# Tuning a minibinder against a DUF2732 family protein

The target is a DUF2732 family protein from Lelliottia amnigena, possibly just one domain of it: MQKEQPKMFIPENDPLMAVIDIAKKEERKARAAAVSVRLEALAVHIANKRMNSLEVAELLRGEAARYENESMEVH

The starting minibinder is: SEEEEFSEEDKELIKYLRAAFKEIIKMAKNGELSDDAHINKFVALGVKATKGRSLKVVVKILKIVIEFLEELAEIEKKKKQ

Co-folded model of the target and the binder:
Amino acid sequence: MQKEQPKMFIPENDPLMAVIDIAKKEERKARAAAVSVRLEALAVHIANKRMNSLEVAELLRGEAARYENESMEVH
Amino acid sequence: SEEEEFSEEDKELIKYLRAAFKEIIKMAKNGELSDDAHINKFVALGVKATKGRSLKVVVKILKIVIEFLEELAEIEKKKKQ
Repeated sequence: MQKEQPKMFIPENDPLMAVIDIAKKEERKARAAAVSVRLEALAVHIANKRMNSLEVAELLRGEAARYENESMEVH
Repeated sequence: SEEEEFSEEDKELIKYLRAAFKEIIKMAKNGELSDDAHINKFVALGVKATKGRSLKVVVKILKIVIEFLEELAEIEKKKKQ
């Protein structure tokens, strides 16, 4: 017995929603990769320079604030 | 709690970093820490630990490193006096 009815409501496995979810994951992955590249370069800079502890703390505070704002973005 | 928002791998990383920094603070208080180059290499290790983590985890790790640096700066200030 087959029941055909139009799915006029919000389907749970909408293919468009799946594509949007994949795109969101790829965007988060690209952003995390960019952050990782920047932080690796920063880590090398910190390791090779004789920055004092407060100078490094201020540098890292700026980076943390930047990422906190980005993690709170909403579209 | 904040720990509920992190994976077990992230929780273990945070725990490891706090333990490593606690040992460095102990060395600094005992006058066993040699110079800024060694300190900055440990800081760089903490920053590199953010690789591949979510931004929420990255912020948490950076704040832990900042707390460590501020505590260390206070100890270093007392050593020069």

All structures and binding effects described here come from computation, not from measurement.

## Step 1: K63S

K63, on the binder's third helix, forms a salt bridge with target E68. Changing it to serine is predicted to diminish binding, and the model can no longer place the binder with confidence. Serine is short and uncharged, so losing the ion pair is the likely cause. The starting design remains the running best.

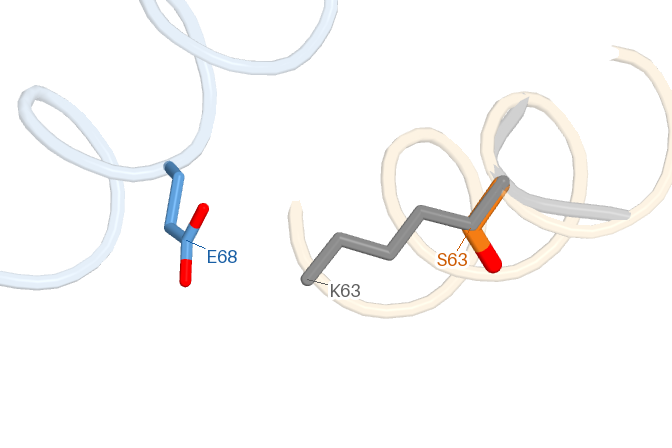
K63S beside target E68, with the old side chain in gray, the new one in orange and the target in blue. Each close-up shows one of several predicted models, with close polar atoms joined by dashes; a bond that most other predictions lack is treated as absent in the text.

## Step 2: L55P

Near the start of helix 3, binder L55 rests against target V35, Y67, E70 and S71. The proline variant scores below the running best. P55 keeps no lasting hold on the target, probably because its compact ring cannot reach across the patch that leucine covers.

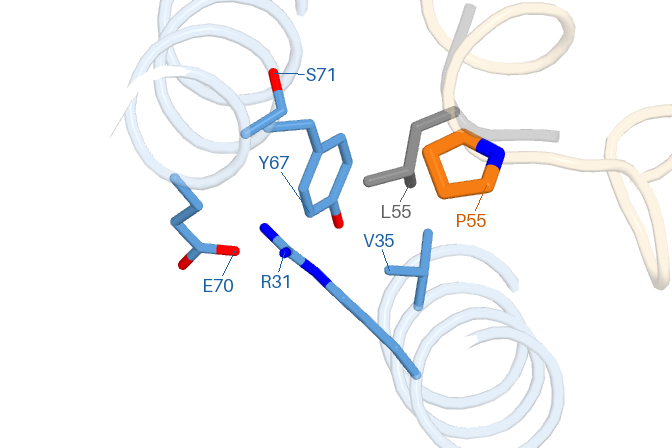
L55P with target R31, V35, Y67, E70 and S71.

## Step 3: L62A

Binder L62 lies midway along helix 3, against target E63, A64 and Y67. Trimming it to alanine is predicted to be very harmful, and no dependable complex emerges. Alanine suits a helix well, so the missing hydrophobic bulk is the likelier problem: L62 appears to be an anchor.

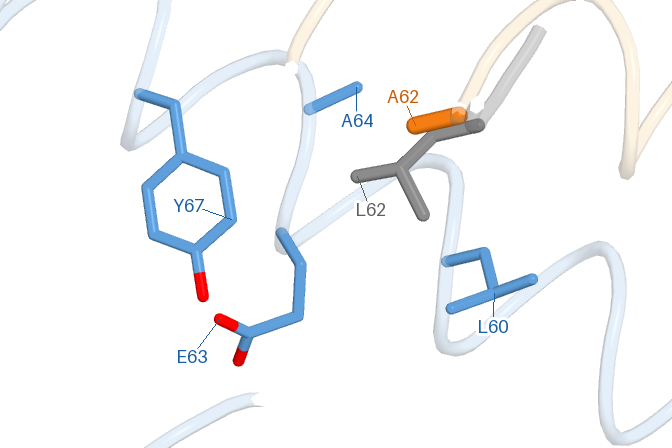
L62A among target L60, E63, A64 and Y67.

## Step 4: D36F/V47I/L55V/L69I

On binder helix 2, D36 grazes target M51, and V47 meets target L39 and A43. On helix 3, L55 covers the patch around target Y67, while L69 touches target S53, V56 and A57.

This variant is less likely to bind, by the model, and its placement is uncertain. Swapping leucines for β-branched residues may strain helix 3 or spoil its fit, but no one mutation can be blamed.

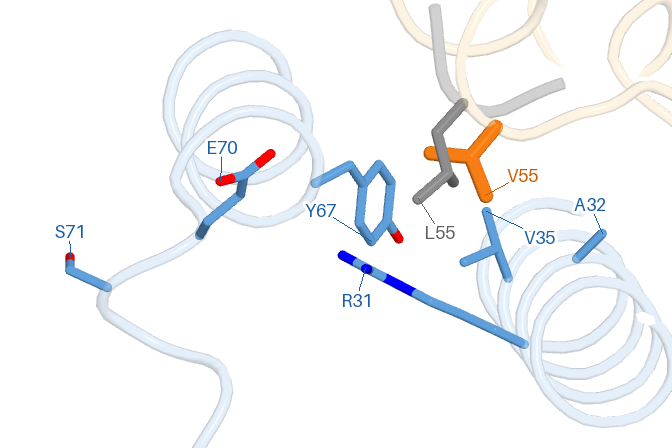
L55V with target R31, A32, V35, Y67, E70 and S71.

## Step 5: T50S

Binder T50, at the end of helix 2, leans on target L39. Serine here is predicted to boost binding, so T50S joins the running best.

S50 only brushes target L39, but the rest of the helix finds new partners. Binder A44 meets target A47, binder V47 moves from target L39 to L42, and binder K48 forms a salt bridge with target E40. Removing a methyl group seems to let helix 2 settle differently.

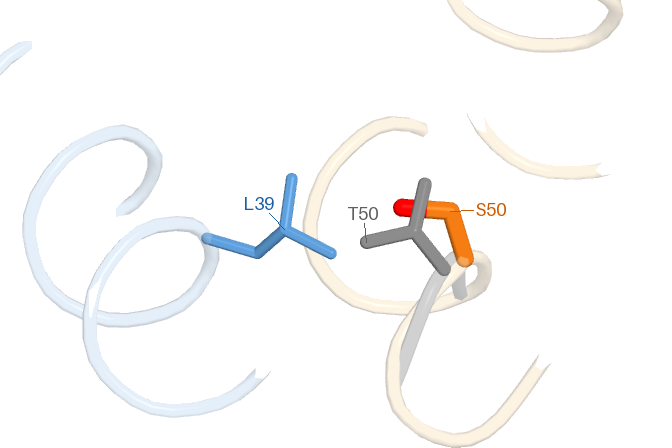
T50S next to target L39.

## Step 6: V59L

V59, on binder helix 3, touches target Y67 and E68. With leucine in its place, the design scores below the running best, and V59 stays.

L59 also reaches target A64, but binder L55 loses target V35 and E70, and binder N40 loses a hydrogen bond to the backbone of target K49. The longer side chain may wedge the partners apart, costing more elsewhere than it gains locally.

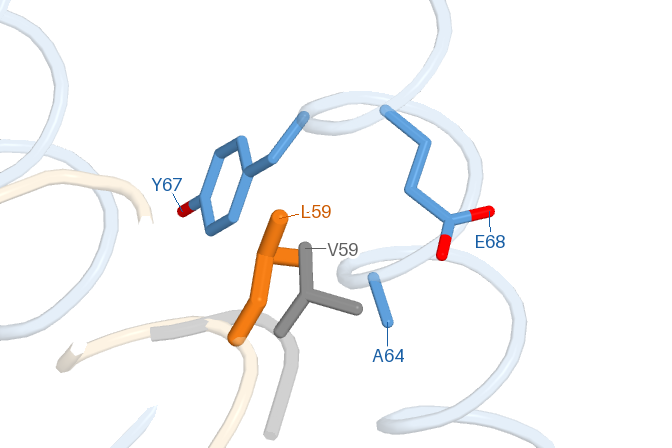
V59L with target A64, Y67 and E68.

## Step 7: K41G/L62M/L69K/A73Q

Binder K41, on helix 2, skims target A47. Along helix 3, L62 sits against target E63, A64 and Y67, L69 against target S53, V56 and A57, and A73 against target L54.

The set is predicted to diminish binding sharply, leaving no trustworthy binding arrangement. Glycine can loosen a helix, and lysine brings a charge to a largely nonpolar contact, though the separate effects cannot be untangled.

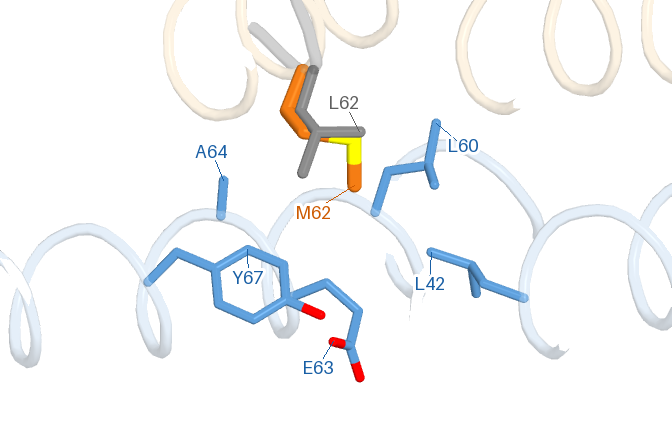
L62M, laid onto the earlier design's pose, with target L42, L60, E63, A64 and Y67.

## Step 8: I66A

Binder I66 presses against target L60 and R61 from helix 3. The alanine variant is more likely to bind, by the model, and becomes the running best.

A66 gives up target L60, keeps R61 and adds A57. On helix 2, binder I39 picks up target N52 and S53, and binder V43 picks up target A43. Meanwhile binder N40 loses target I46 and its hydrogen bonds to the backbone at K49 and M51. A smaller side chain probably lets the helices nest more comfortably.

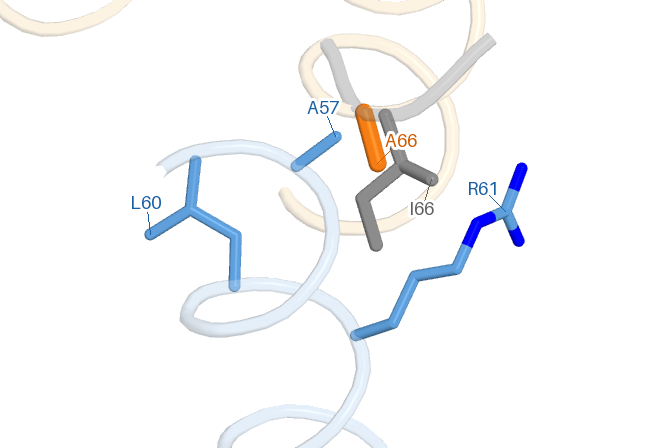
I66A with target A57, L60 and R61.

## Step 9: E71K

Binder E71 is on helix 3 but has no regular partner on the target. Reversing its charge is predicted to be harmful, so the glutamate is kept.

K71 finds no partner either, yet helix 2 shifts back: binder N40 regains the contacts it lost in step 8, and I39 and V43 lose those they gained. The contacts do not show why a charge here would have that effect.

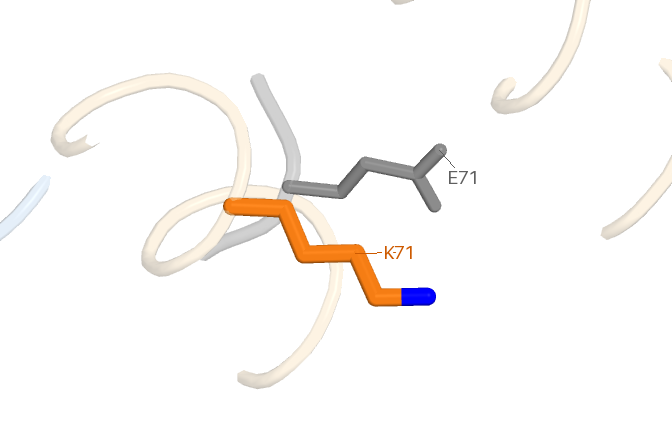
E71K, with no target residue close enough to draw.

## Step 10: K11Q/D36Q/V59T/E70Y

Binder K11, on helix 1, does not engage the target, and D36 now forms a salt bridge with target R50. Binder V59 touches target A64, Y67 and E68, while E70 touches target A57 and pairs with target R61.

Together the mutations are predicted to be helpful, and all four enter the running best.

Q11 stays out of the interface. Q36 lies along target R50 and hydrogen-bonds to the backbone of target M51. T59, about the size of valine, keeps target A64 and E68 but not Y67. Y70 spreads over target L54, A57, E58 and R61, hydrogen-bonding to E58 and R61, and binder L72 gains target S53. Tyrosine's broad ring and polar tip plausibly suit this mixed surface, but the credit belongs to the group.

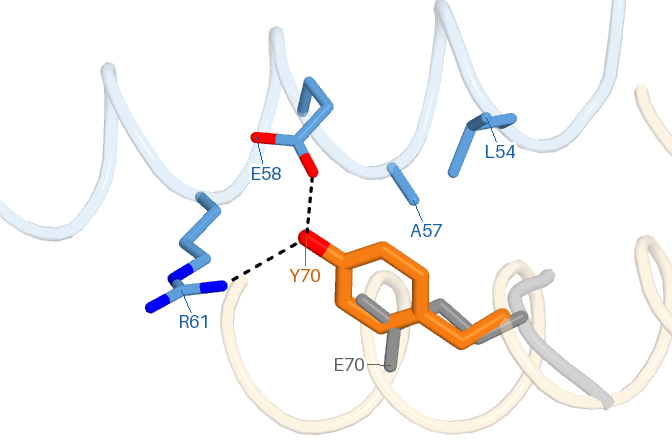
E70Y with target L54, A57, E58 and R61.

## Step 11: Q36E/V43Y/T59F/E76Y

On binder helix 2, Q36 engages target R50 and the M51 backbone, and V43 touches target A43 and I46. On helix 3, T59 meets target A64 and E68, and E76 hydrogen-bonds to target S53.

The variant scores far below the running best, and the model cannot settle on how it docks. Aromatic rings at 43 and 59 may be too big for spaces that hold valine and threonine, although neither is tested alone.

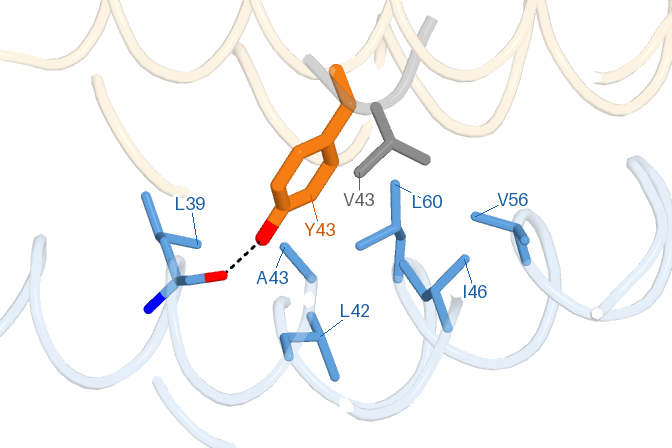
V43Y among target L39, L42, A43, I46, V56 and L60.

## Step 12: D35E

Binder D35, on helix 2, makes no consistent contact with the target. Lengthening it to glutamate is predicted to be harmless but no improvement, and it is not adopted.

E35 reaches target N52 and hydrogen-bonds to the side chain and backbone of target S53, while binder Q36 adds a bond to the backbone of target R50. However, binder E76 loses its bond to S53, so the gains and the loss may cancel.

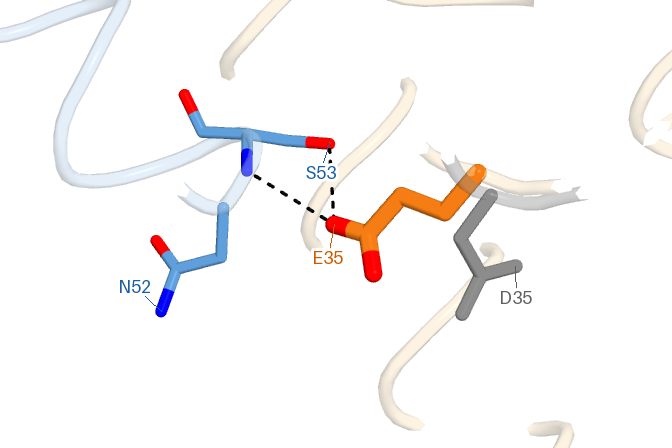
D35E beside target N52 and S53.

## Step 13: I24V

Binder I24 belongs to helix 1 and has no stable contact with the target. Valine scores about level with the running best, which keeps I24. V24 is also clear of the interface, and the binder apparently tolerates the slightly smaller side chain.

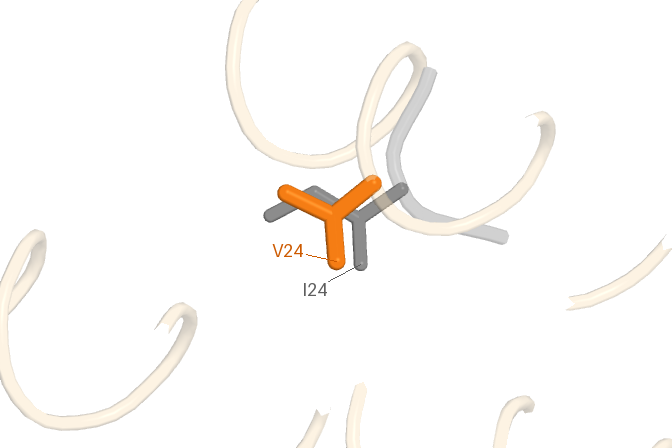
I24V, with no target residue near enough to show.

## Step 14: V47L/T59A/L62I/L69K

Binder V47 touches target L39 and E40, and T59 touches target A64 and E68. Binder L62 nestles among target L39, E63, A64 and Y67, and L69 lies against target V56 and A57.

By the model, this combination is much less likely to bind, and its position on the target is unresolved. As in step 7, L62 is replaced and L69 becomes lysine. That casts suspicion on both sites without isolating either.

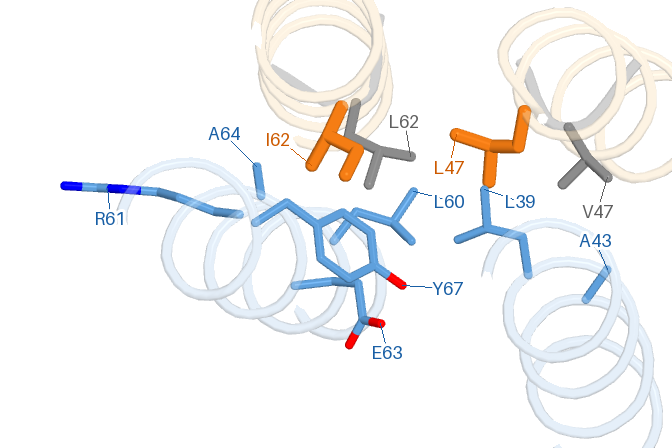
L62I and V47L, laid onto the earlier design's pose, with target L39, A43, L60, R61, E63, A64 and Y67.

## Step 15: R53K

Binder R53, in the loop between helices 2 and 3, makes glancing contact with target A32. Lysine leaves predicted binding essentially unchanged and is not carried forward. K53 keeps the charge and the same faint contact, so this position probably contributes little directly.

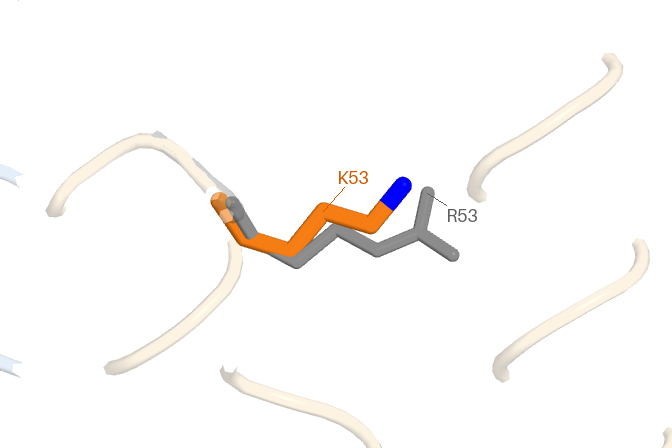
R53K, with no target residue within drawing range.

## Step 16: A66T

Binder A66 now rests on target A57. Threonine is predicted to be neither helpful nor harmful, so alanine stays.

T66 touches target A57 and R61, and the backbone of binder G52 hydrogen-bonds to target S36, but binder Y70 no longer lies against R61. Taken with step 8, this suggests room for a small side chain, with isoleucine being too bulky.

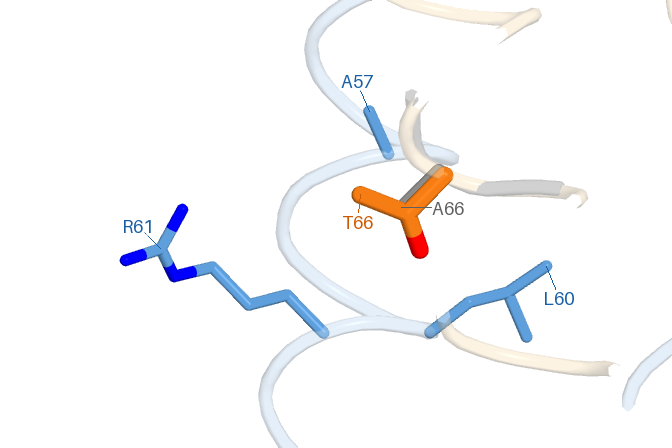
A66T with target A57, L60 and R61.

## Step 17: Q36W/V43L/L62I/A66H

Binder Q36 contacts target R50 and M51, and V43 contacts target A43 and I46. On helix 3, L62 meets target L39, E63, A64 and Y67, and A66 meets target A57.

These mutations are predicted to diminish binding greatly, and the modelled complex becomes unreliable. Three side chains grow and L62 changes shape, so crowding is a reasonable guess, though its source cannot be pinned down.

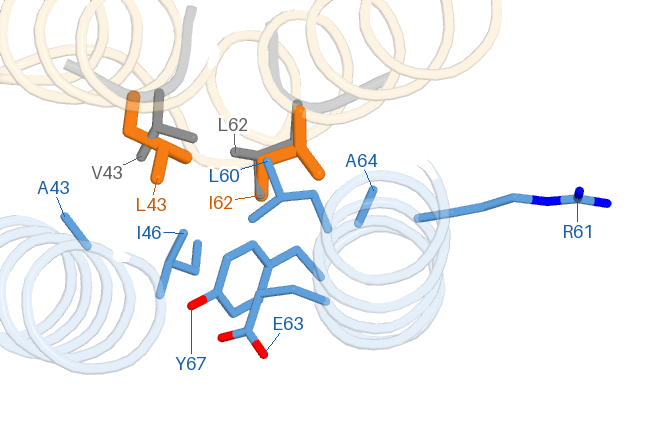
L62I and V43L, laid onto the earlier design's pose, with target A43, I46, L60, R61, E63, A64 and Y67.

## Step 18: S1T

S1, the binder's first residue, has no settled contact with the target. The threonine variant scores about the same as the running best and is not kept. T1 also stays free of the target. Binder A73 loses touch with target L54, a distant change with no evident link to the mutation.

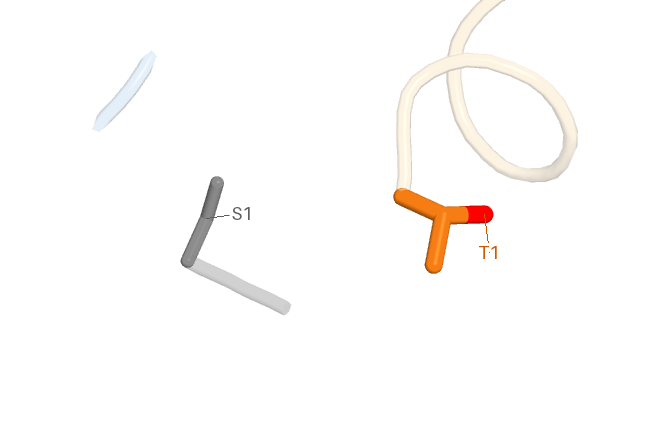
S1T, with the old binder laid onto the new pose and no target residue close enough to draw.

## The final design

The overall best is the design from step 10, which carries K11Q/D36Q/T50S/V59T/I66A/E70Y. It scores far above the starting design, and its interface is predicted with confidence.

Its sequence is: SEEEEFSEEDQELIKYLRAAFKEIIKMAKNGELSDQAHINKFVALGVKASKGRSLKVVTKILKIVAEFLYELAEIEKKKKQ

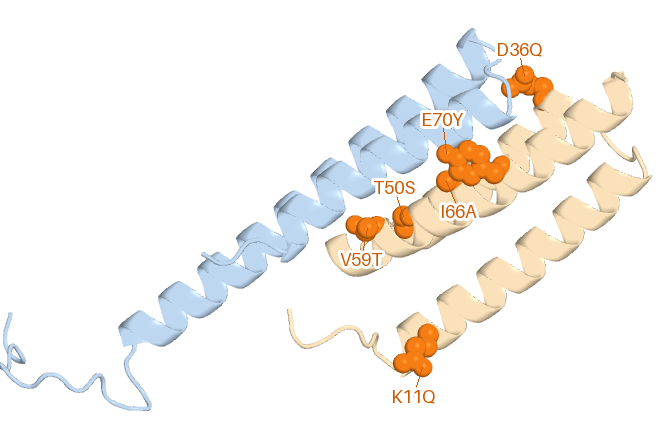
The whole final complex, with the target in pale blue, the binder in pale orange and side chains that differ from the start as orange spheres.

## What this target wants from a binder

The predictions favor a long, mostly hydrophobic helix laid along the target from S53 to S71. Its clearest anchor is binder L62, among target L39, E63, A64 and Y67, and every variant that replaces it scores far lower. Binder L55 and V58 cover target Y67, V65 meets target L60, and L69 meets target V56 and A57. Between these contacts, modest side chains are preferred: valine or threonine at 59, and alanine or threonine at 66.

Polar groups complete this face. The model favors a positive charge at binder 63, opposite target E68. Binder Y70 combines ring contact with hydrogen bonds to target E58 and R61, although its contribution is never isolated.

Binder helix 2 supplies the other face, with I39 near target V56, V43 against target A43 and I46, and V47 against target L39 and E40. Serine is preferred to threonine at binder 50. At either end of this face, binder Q36 bonds to the target's M51 backbone and binder K51 pairs with target E40.

The predictions argue against proline at binder 55, leucine at 59, alanine at 62, serine at 63, isoleucine at 66 and lysine at 71. Larger residues at 43 and lysine at 69 are also suspect, but appear only in combinations. Conservative swaps at binder 1, 24, 35 and 53 make little predicted difference. Here a snug fit across both helices appears to matter more than extra contacts at any one residue.